Reading an interface one mutation at a time: a binder for OBP26

The target is OBP26 from Episyrphus balteatus, and the binder is an 80-residue minibinder.

Target sequence: MRFTIAIILIFATLASTSPRNRINNSDVNKYLQECGAELKIPTSEMNKYKAPEDVPDDRIGQCFTKCMFEKFGIFDKENGYKLEPIFKLMSENNHPLVGDIEFIAVIEKCVKESNLIQNACERAYHGSKCLYSDNFKKKNVA

Starting binder, the first working design: DPGLEALLYLLLAAFIALLWFTPANGKPSEEEIKEMEEFIERMVRRGEELVKKSKDRERAERLLRKFVEWAKEVLEEAKQ

In silico complex, binder last:
């Protein structure tokens, strides 16, 4: 009886200390500053890189996207997008659909198609378009 | 099922965008919180349209609802 109660309290404590933080994205502001400096983006222009949908589709924006995804750990300049780190990032952030078979298939398709691109900056940016859809942009009103 | 596939792309994109929006350190500004709220609202509106296009509307709605509940928890934690 006493050991059973102690075991339950231990599991309850572990469950209580589980992150309630829904986003464990490390230090995004640090990454923004580091990637901006690497690409020599003026501080006055950094605001448009704080929203991924606003990142320009040009060489600087493409390489900025690559830098950010390398910092997140889901992109490797030699191998491109990596499925296992992407799923780990989702699990660490309690993504509600990480176990859904059709959701996994969408991610696999996105990674596979993006990794066909030889230029690493363009590869990262194409994957970001797959990983975030134009459906959020106001000008896509149809 | 093109409606379900489009919904799943939307939810993947929303996850990545929320990672980008949410600072790990420091308290987000009121402007940043408002931008997150408006983003979630746009996601819900677009998601509901895509649910209507799905061949399995009940499943599509459940997936959207699960993600929206998660996104709202992210927003509430960011406010703290």
């Amino acid at each position: 009886m006493r050991f059973t109660i102690a075991i339950i309290l231990i599991f309850a404590t572990l469950a209580s200390t589980s992150p309630r933080n829904r986003i464990n994205n490390s230090d995004v502001n640090k990454y923004l500053q580091e990637c901006g400096a690497e690409l020599k983006i003026p501080t006055s222009e950094m605001n448009k890189y704080k929203a991924p949908e606003d990142v320009p589709d040009d060489r600087i924006g493409q390489c900025f996207t690559k830098c950010m995804f390398e910092k997140f750990g889901i992109f490797d300049k030699e191998n491109g997008y990596k499925l296992e780190p992407i799923f780990k990032l989702m699990s660490e952030n309690n993504h509600p659909l990480v176990g859904d078979i059709e959701f996994i298939a969408v991610i696999e398709k996105c990674v596979k198609e993006s990794n066909l691109i030889q230029n690493a900056c363009e590869r990262a940016y194409h994957g970001s378009k797959c990983l975030y859809s134009d459906n959020f942009k106001k000008k896509n009103v149809a | 099922d093109p409606g379900l596939e489009a919904l799943l792309y939307l939810l993947l994109a929303a996850f990545i965008a929320l990672l980008w929006f949410t600072p790990a350190n420091g308290k987000p500004s009121e402007e940043e919180i408002k931008e997150m709220e408006e983003f979630i609202e746009r996601m819900v509106r677009r998601g509901e349209e895509l649910v209507k296009k799905s061949k399995d509307r009940e499943r599509a709605e459940r997936l959207l609802r699960k993600f929206v509940e998660w996104a709202k928890e992210v927003l509430e934690e960011a406010k703290q």

Every structure and every ranking below comes from computation; nothing here has been measured in a laboratory.

Leu8, in the binder's first helix, lies against Glu102, Phe103 and Val106 of a target helix. What happens with the mutation Leu8Trp?

The variant ranks worse, so Leu8 stays. The model finds no reliable placement for the tryptophan. Its much larger side chain probably doesn't fit the space that leucine fills.

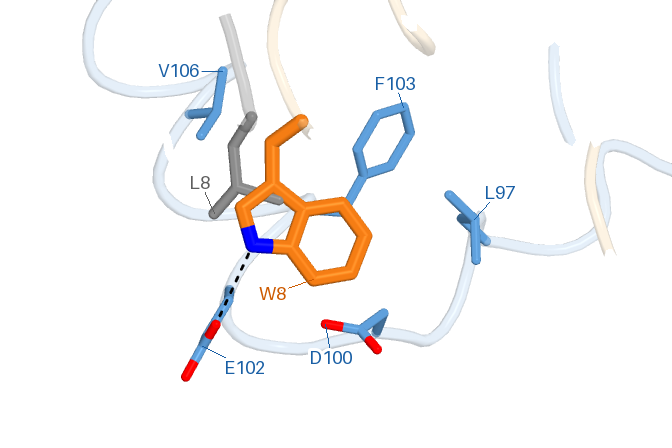
Close-up of Leu8Trp, with the old side chain gray, the new one orange, and target residues Leu97, Asp100, Glu102, Phe103 and Val106 blue. Only one of the repeated predictions is pictured each time, with dashes for its possible hydrogen bonds; the description keeps to bonds found in a majority of the models.

In the binder's third helix, Trp70 touches the target's Ile23 and Pro96, and its side chain hydrogen-bonds to the backbone of Asn93 and Asn94. Does Trp70Tyr help or hurt?

It ranks better, and Tyr70 joins the working design. Tyrosine keeps the hydrogen bond to the backbone of target Asn93 and now lies against Asn94, His95 and Pro96. A smaller aromatic ring with a polar hydroxyl probably suits this mixed surface.

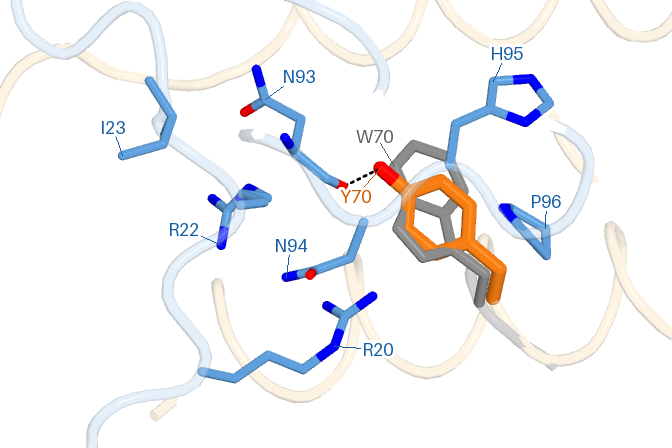
Close-up of Trp70Tyr with target residues Arg20, Arg22, Ile23, Asn93, Asn94, His95 and Pro96.

Ala13, in the first helix, rests on the target's Tyr132 and Phe136. Would the bulkier, greasy side chain of Ala13Ile gain more?

This variant ranks far worse, and Ala13 is kept. Isoleucine still meets target Tyr132 but no longer Phe136. That lost contact may contribute, though it hardly explains so large a drop.

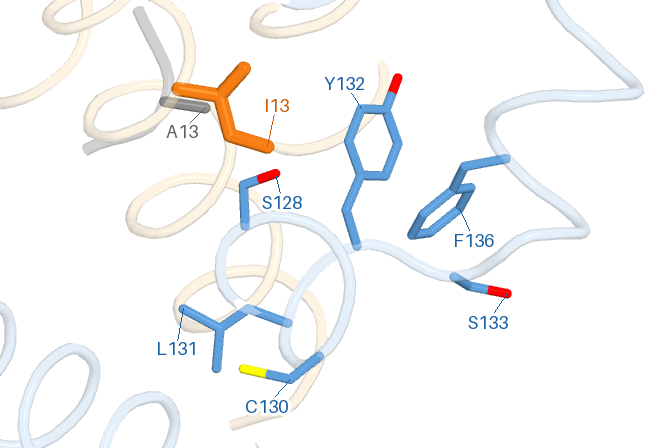
Close-up of Ala13Ile with target residues Ser128, Cys130, Leu131, Tyr132, Ser133 and Phe136.

Phe39, in the second helix, packs against the target's Phe136. Does the pairing of two aromatic rings matter, or will Phe39Leu do as well?

The two rank about the same, so the working design keeps Phe39. Leucine also packs on target Phe136, which suggests that a greasy side chain is enough here.

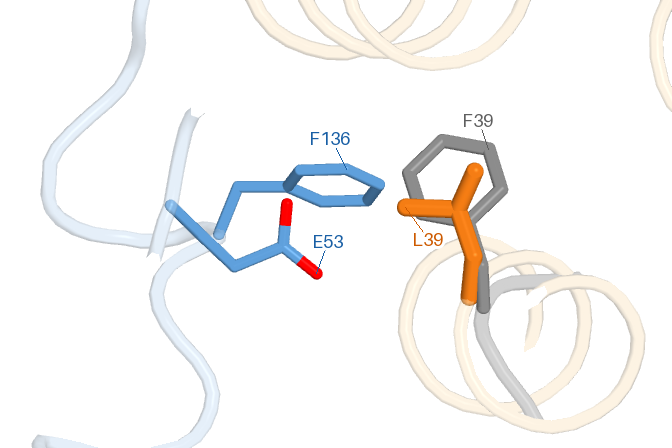
Close-up of Phe39Leu with target residues Glu53 and Phe136.

Near the end of the first helix, Phe21 touches only Ala51 in a target loop. What does the smaller Phe21Leu do?

It ranks better, and Leu21 is carried forward. Leucine reaches both Ala51 and Pro52 of the target, and the neighboring binder residue Trp20 adds a contact with target Val55. The smaller side chain may simply sit more comfortably against this part of the surface.

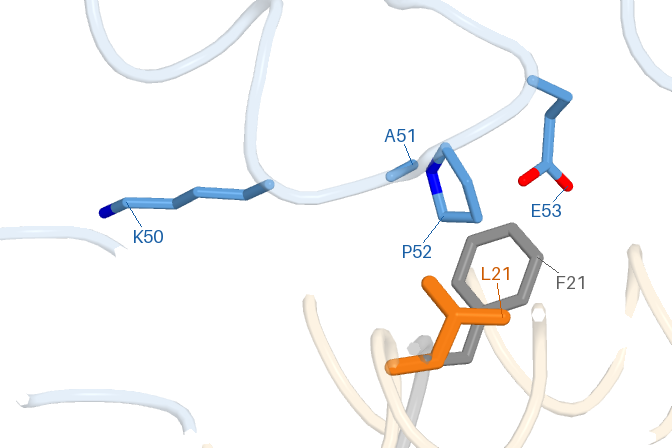
Close-up of Phe21Leu with target residues Lys50, Ala51, Pro52 and Glu53.

Thr22 begins the loop after the first helix and rests on the target's Ile23. Can Thr22Phe make more of that greasy neighbor?

The ranking stays level, and Thr22 remains. Phenylalanine touches the same Ile23 and nothing further, while the backbone hydrogen bond from binder Leu19 to target Asn25 disappears. Any benefit from the extra bulk may be offset by that loss.

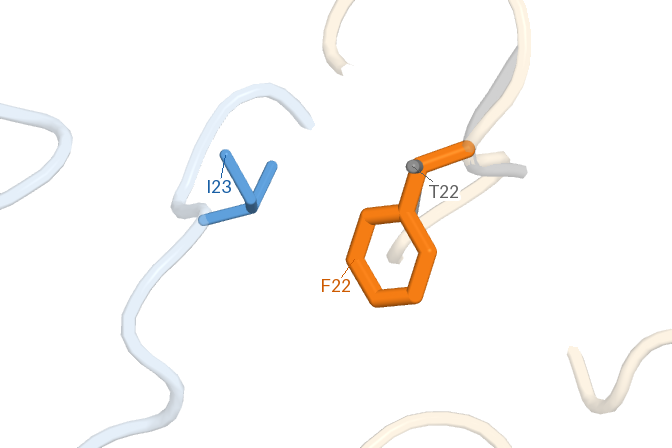
Close-up of Thr22Phe with target residue Ile23.

Arg46, in the second helix, lies along the target's Asn135. If Arg46Asn gives up the length and the charge, what is lost?

Nothing that the ranking registers: the variant matches the working design, which keeps Arg46. Asparagine still packs on target Asn135 and hydrogen-bonds to its backbone, so a short polar group seems able to stand in for the long charged one.

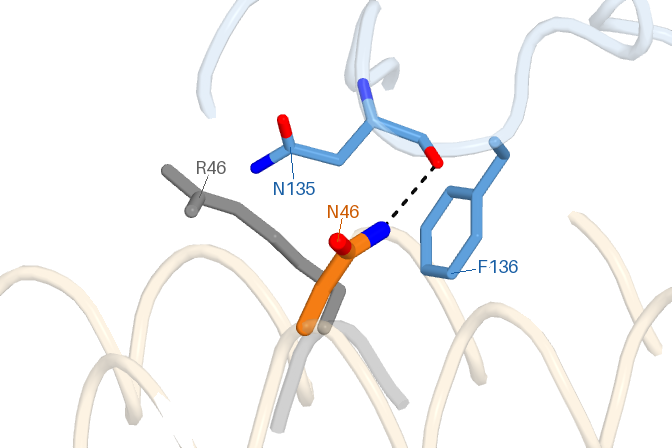
Close-up of Arg46Asn with target residues Asn135 and Phe136.

Phe15, in the middle of the first helix, is surrounded by the target's Leu89, Met90, Asn93 and His95. How much rests on it, if Phe15Ala trims it to a stub?

A great deal, it seems, because the variant ranks far worse and Phe15 stays. The alanine has no dependable modelled contacts. Removing the ring probably leaves a hole among those four target residues.

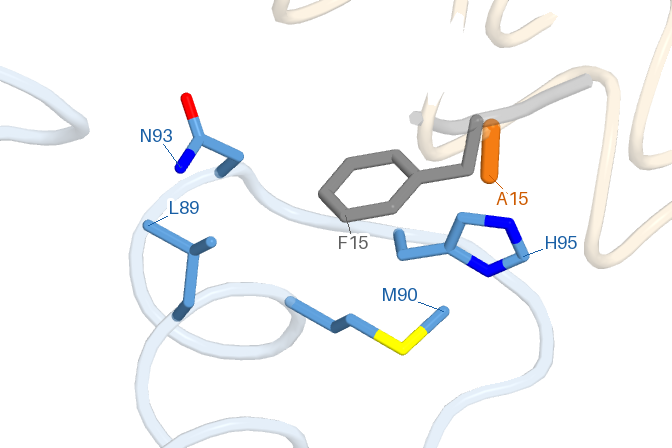
Close-up of Phe15Ala with target residues Leu89, Met90, Asn93 and His95.

Tyr9, near the start of the first helix, packs on Val106 and Cys130 of the target. Does Tyr9Val, smaller and with no hydroxyl, cost anything?

No change shows in the ranking, and Tyr9 is retained. Valine keeps Cys130 but loses Val106, so the second contact probably contributes little to the prediction.

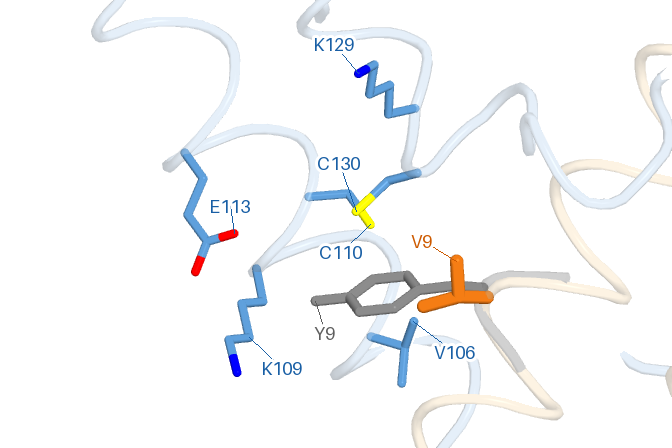
Close-up of Tyr9Val with target residues Val106, Lys109, Cys110, Glu113, Lys129 and Cys130.

Glu69, in the third helix, has no steady contact with the target. What should Glu69Asp, which shortens the side chain but keeps its charge, be expected to do?

It ranks on a par with the working design, which keeps Glu69. Aspartate makes no steady contact either, so there is little at the interface for the mutation to alter.

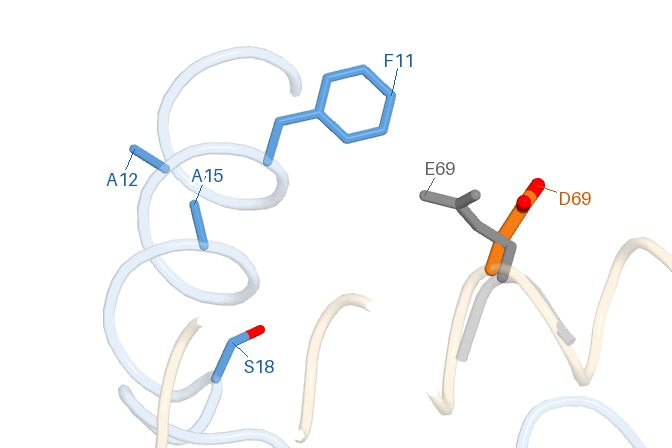
Close-up of Glu69Asp with target residues Phe11, Ala12, Ala15 and Ser18.

Now three mutations come together: Phe15Tyr, Arg65Lys and Tyr70Trp. Phe15 fills the site described above, Arg65 has no steady target contact, and Tyr70 touches the target's Arg22, Asn94, His95 and Pro96 while bonding to the backbone of Asn93. Does the set gain or lose?

It ranks far worse, and none of the three is kept. Tyr15 gains hydrogen bonds to target Leu89, Met90 and Asn93, yet no longer packs on Leu89 or Asn93. Lys65 still touches nothing steadily. Trp70 returns to Ile23 and Pro96, undoing a change that ranked better by itself. That reversal probably contributes, but the shares can't be separated.

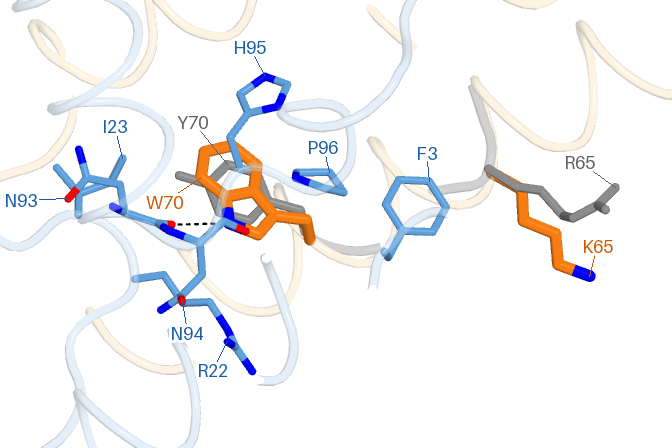
Close-up of Tyr70Trp and Arg65Lys with target residues Phe3, Arg22, Ile23, Asn93, Asn94, His95 and Pro96.

Pro23, in the loop after the first helix, only grazes the target's Val28 and Asn29. Could the polar, charged side chain of Pro23Glu find a better use for the spot?

The outcome is even, and Pro23 stays. Glutamate does hydrogen-bond to the backbone of target Val28 and Asn29. Elsewhere, though, binder Glu77 loses its salt bridge with target Arg22, which may cancel the gain.

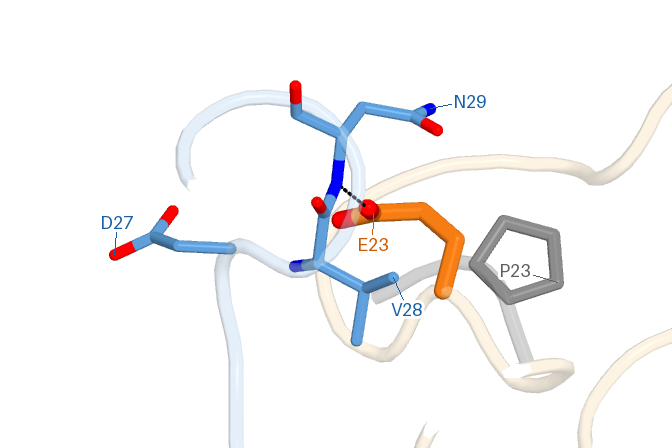
Close-up of Pro23Glu with target residues Asp27, Val28 and Asn29.

Another set of three is Leu8Asn, Ala13Gly and Leu63His. Leu8 packs on the target's Glu102, Phe103 and Val106; Ala13 on Leu131, Tyr132, Ser133 and Phe136; and Leu63, in the third helix, on Leu97. What is the net effect?

There is none to speak of, and the working design is unchanged. Asn8 keeps Phe103 and Val106, Gly13 makes only faint contact, and His63 keeps Leu97 while adding a hydrogen bond to target Asp100. That new bond may make up for what is lost, but nothing here isolates it.

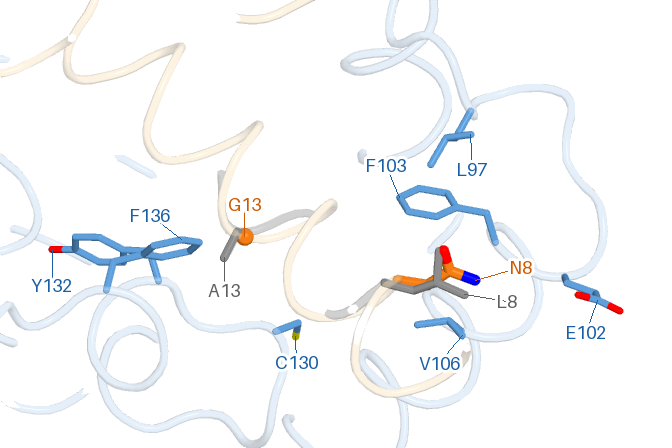
Close-up of Leu8Asn and Ala13Gly with target residues Leu97, Glu102, Phe103, Val106, Cys130, Tyr132 and Phe136.

Back to Phe15 and its four target neighbors, Leu89, Met90, Asn93 and His95. If the site only needs something greasy, shouldn't Phe15Leu serve?

It doesn't: the variant ranks far worse, and Phe15 stays. Leucine holds on to Met90 and His95 but loses Leu89 and Asn93. The site probably needs the breadth of an aromatic ring as well as its greasiness.

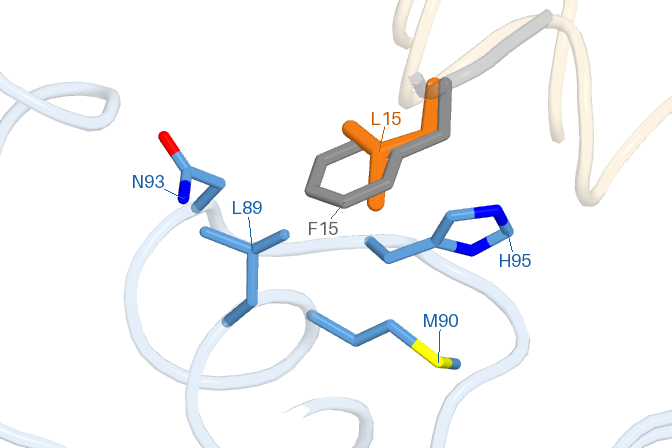
Close-up of Phe15Leu with target residues Leu89, Met90, Asn93 and His95.

Tyr70 lies against the target's Arg22, Asn94, His95 and Pro96 and bonds to the backbone of Asn93. Can the long, positively charged side chain of Tyr70Lys replace it?

The ranking falls far, and Tyr70 is kept. The model settles on no trustworthy position for the lysine. It has no ring to offer, and its charge is probably unwelcome near target Arg22.

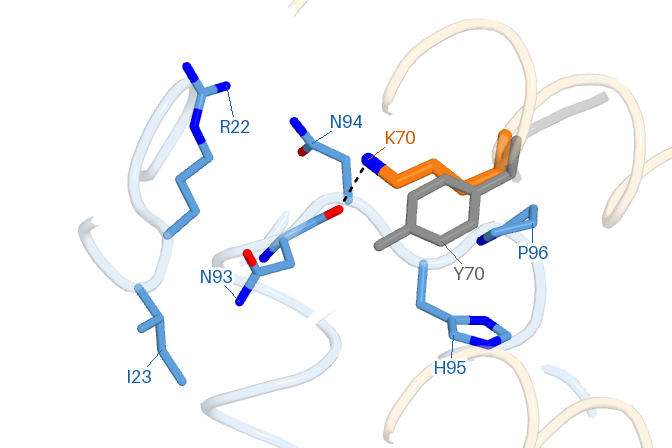
Close-up of Tyr70Lys with target residues Arg22, Ile23, Asn93, Asn94, His95 and Pro96.

Consider Ala13Phe, Leu21Glu and Glu48Gln together. Ala13 packs on the target's Leu131, Tyr132, Ser133 and Phe136, Leu21 on Ala51 and Pro52, and Glu48, in the second helix, has no steady contact. Which way does the set go?

It ranks better, and all three mutations are carried forward. Phe13 touches Pro52, Glu53, Leu131, Tyr132 and Phe136 of the target, a broader greasy contact that may drive the gain. Glu21 still meets Ala51 but puts like charge close to target Glu53, and Gln48 touches nothing steadily. No variant tests the three apart.

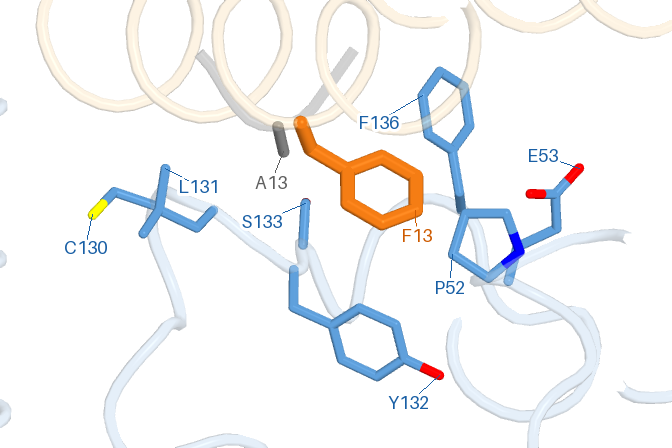
Close-up of Ala13Phe with target residues Pro52, Glu53, Cys130, Leu131, Tyr132, Ser133 and Phe136.

Next come Leu19Ile, Glu21Ser and Glu73Tyr. Leu19 packs on the target's Ile23, Leu89 and Asn93, Glu21 touches Ala51, and Glu73, in the third helix, forms a salt bridge with Arg22. What does the working design stand to gain or lose?

It loses heavily: the variant ranks far worse and is dropped. Ile19 still has greasy neighbors, and Ser21 hydrogen-bonds to the backbone of target Lys50. Tyr73, however, gives up the salt bridge with target Arg22, a likely part of the cost, though not one that can be singled out.

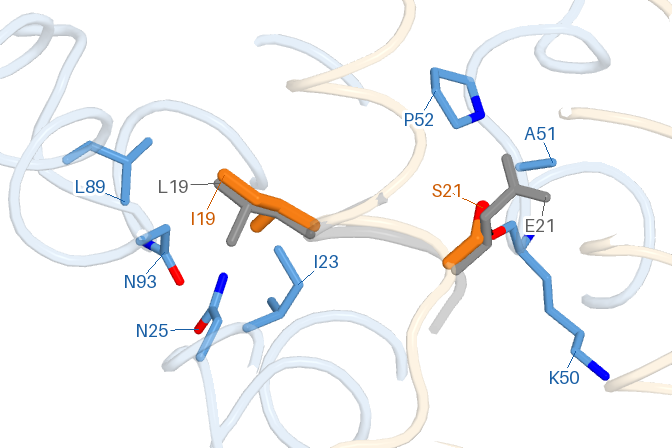
Close-up of Leu19Ile and Glu21Ser with target residues Ile23, Asn25, Lys50, Ala51, Pro52, Leu89 and Asn93.

What of Phe13Gly, Leu19Arg and Glu21Phe, made at once? Phe13 and Leu19 hold the greasy contacts already described, and Glu21 sits by the target's Ala51 and Glu53.

This variant also ranks far worse, and the working design stands. Gly13 and Phe21 barely meet the target, while Arg19 brings positive charge close to target Arg22. Lost greasy contact and like charges probably both hurt, in unknown proportion.

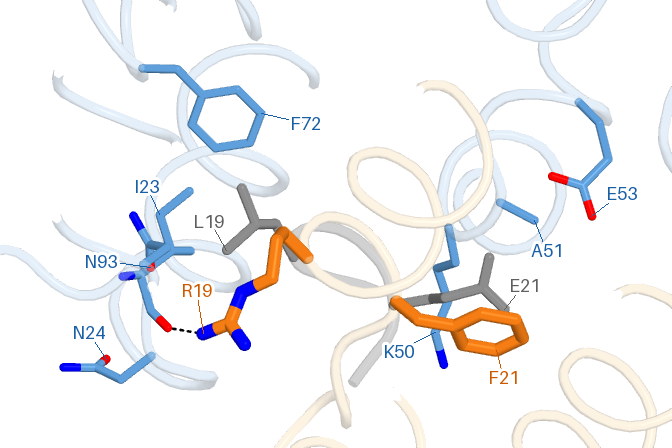
Close-up of Leu19Arg and Glu21Phe with target residues Ile23, Asn24, Lys50, Ala51, Glu53, Phe72 and Asn93.

Leu12, in the first helix, packs on the target's Phe103, Ile107 and Leu131. Does Leu12Trp profit from its greater reach?

It ranks worse, so Leu12 remains. Tryptophan touches Ile86, Met90, Phe103 and Ile107 of the target but loses Leu131. More contacts don't bring a better ranking here; the extra bulk may be hard to accommodate.

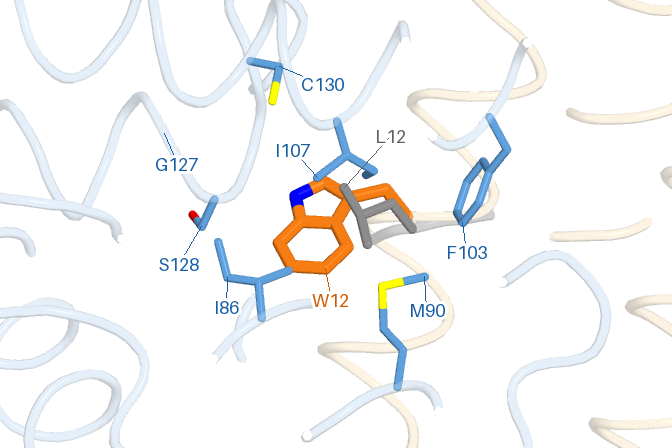
Close-up of Leu12Trp with target residues Ile86, Met90, Phe103, Ile107, Gly127, Ser128 and Cys130.

The best design overall is therefore the one that arrived with Ala13Phe, Leu21Glu and Glu48Gln, on top of the earlier Trp70Tyr. It ranks far better than the starting binder.

Final binder sequence: DPGLEALLYLLLFAFIALLWETPANGKPSEEEIKEMEEFIERMVRRGQELVKKSKDRERAERLLRKFVEYAKEVLEEAKQ

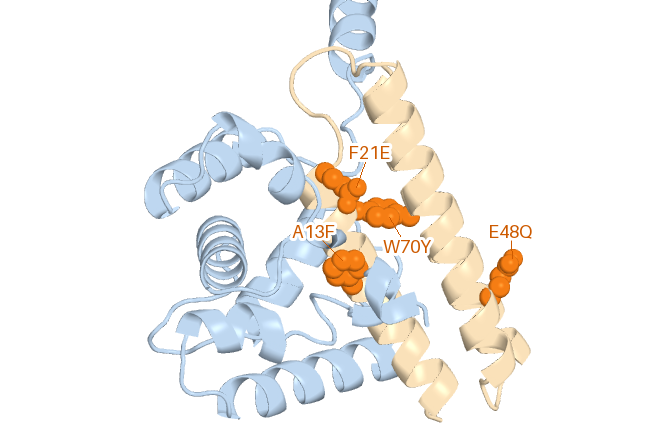
The whole final complex, with the target pale blue, the binder pale orange, and the side chains that differ from the start shown as orange spheres.

What does this target want from a binder? The predictions favor a greasy first helix with side chains of the right size. Position 15 calls for phenylalanine: alanine and leucine each rank far worse, and tyrosine appears only in a set that does too. Leucine is preferred to tryptophan at 8 and 12. At 13, isoleucine fails, while phenylalanine belongs to a set that ranks better. Position 19 probably wants its leucine, but it changes only in company.

At 70, tyrosine is favored over tryptophan, and lysine is to be avoided. Near target Arg22, negative side chains such as Glu73 and Glu77 make sense, and added positive charge looks risky. At 21, leucine outranks phenylalanine; glutamate's own merit is unsettled.

Positions 9, 22, 23, 39, 46 and 69 tolerate the single changes tried, so they offer room to adjust other properties. Above all, the predictions favor fit over sheer size or number of contacts.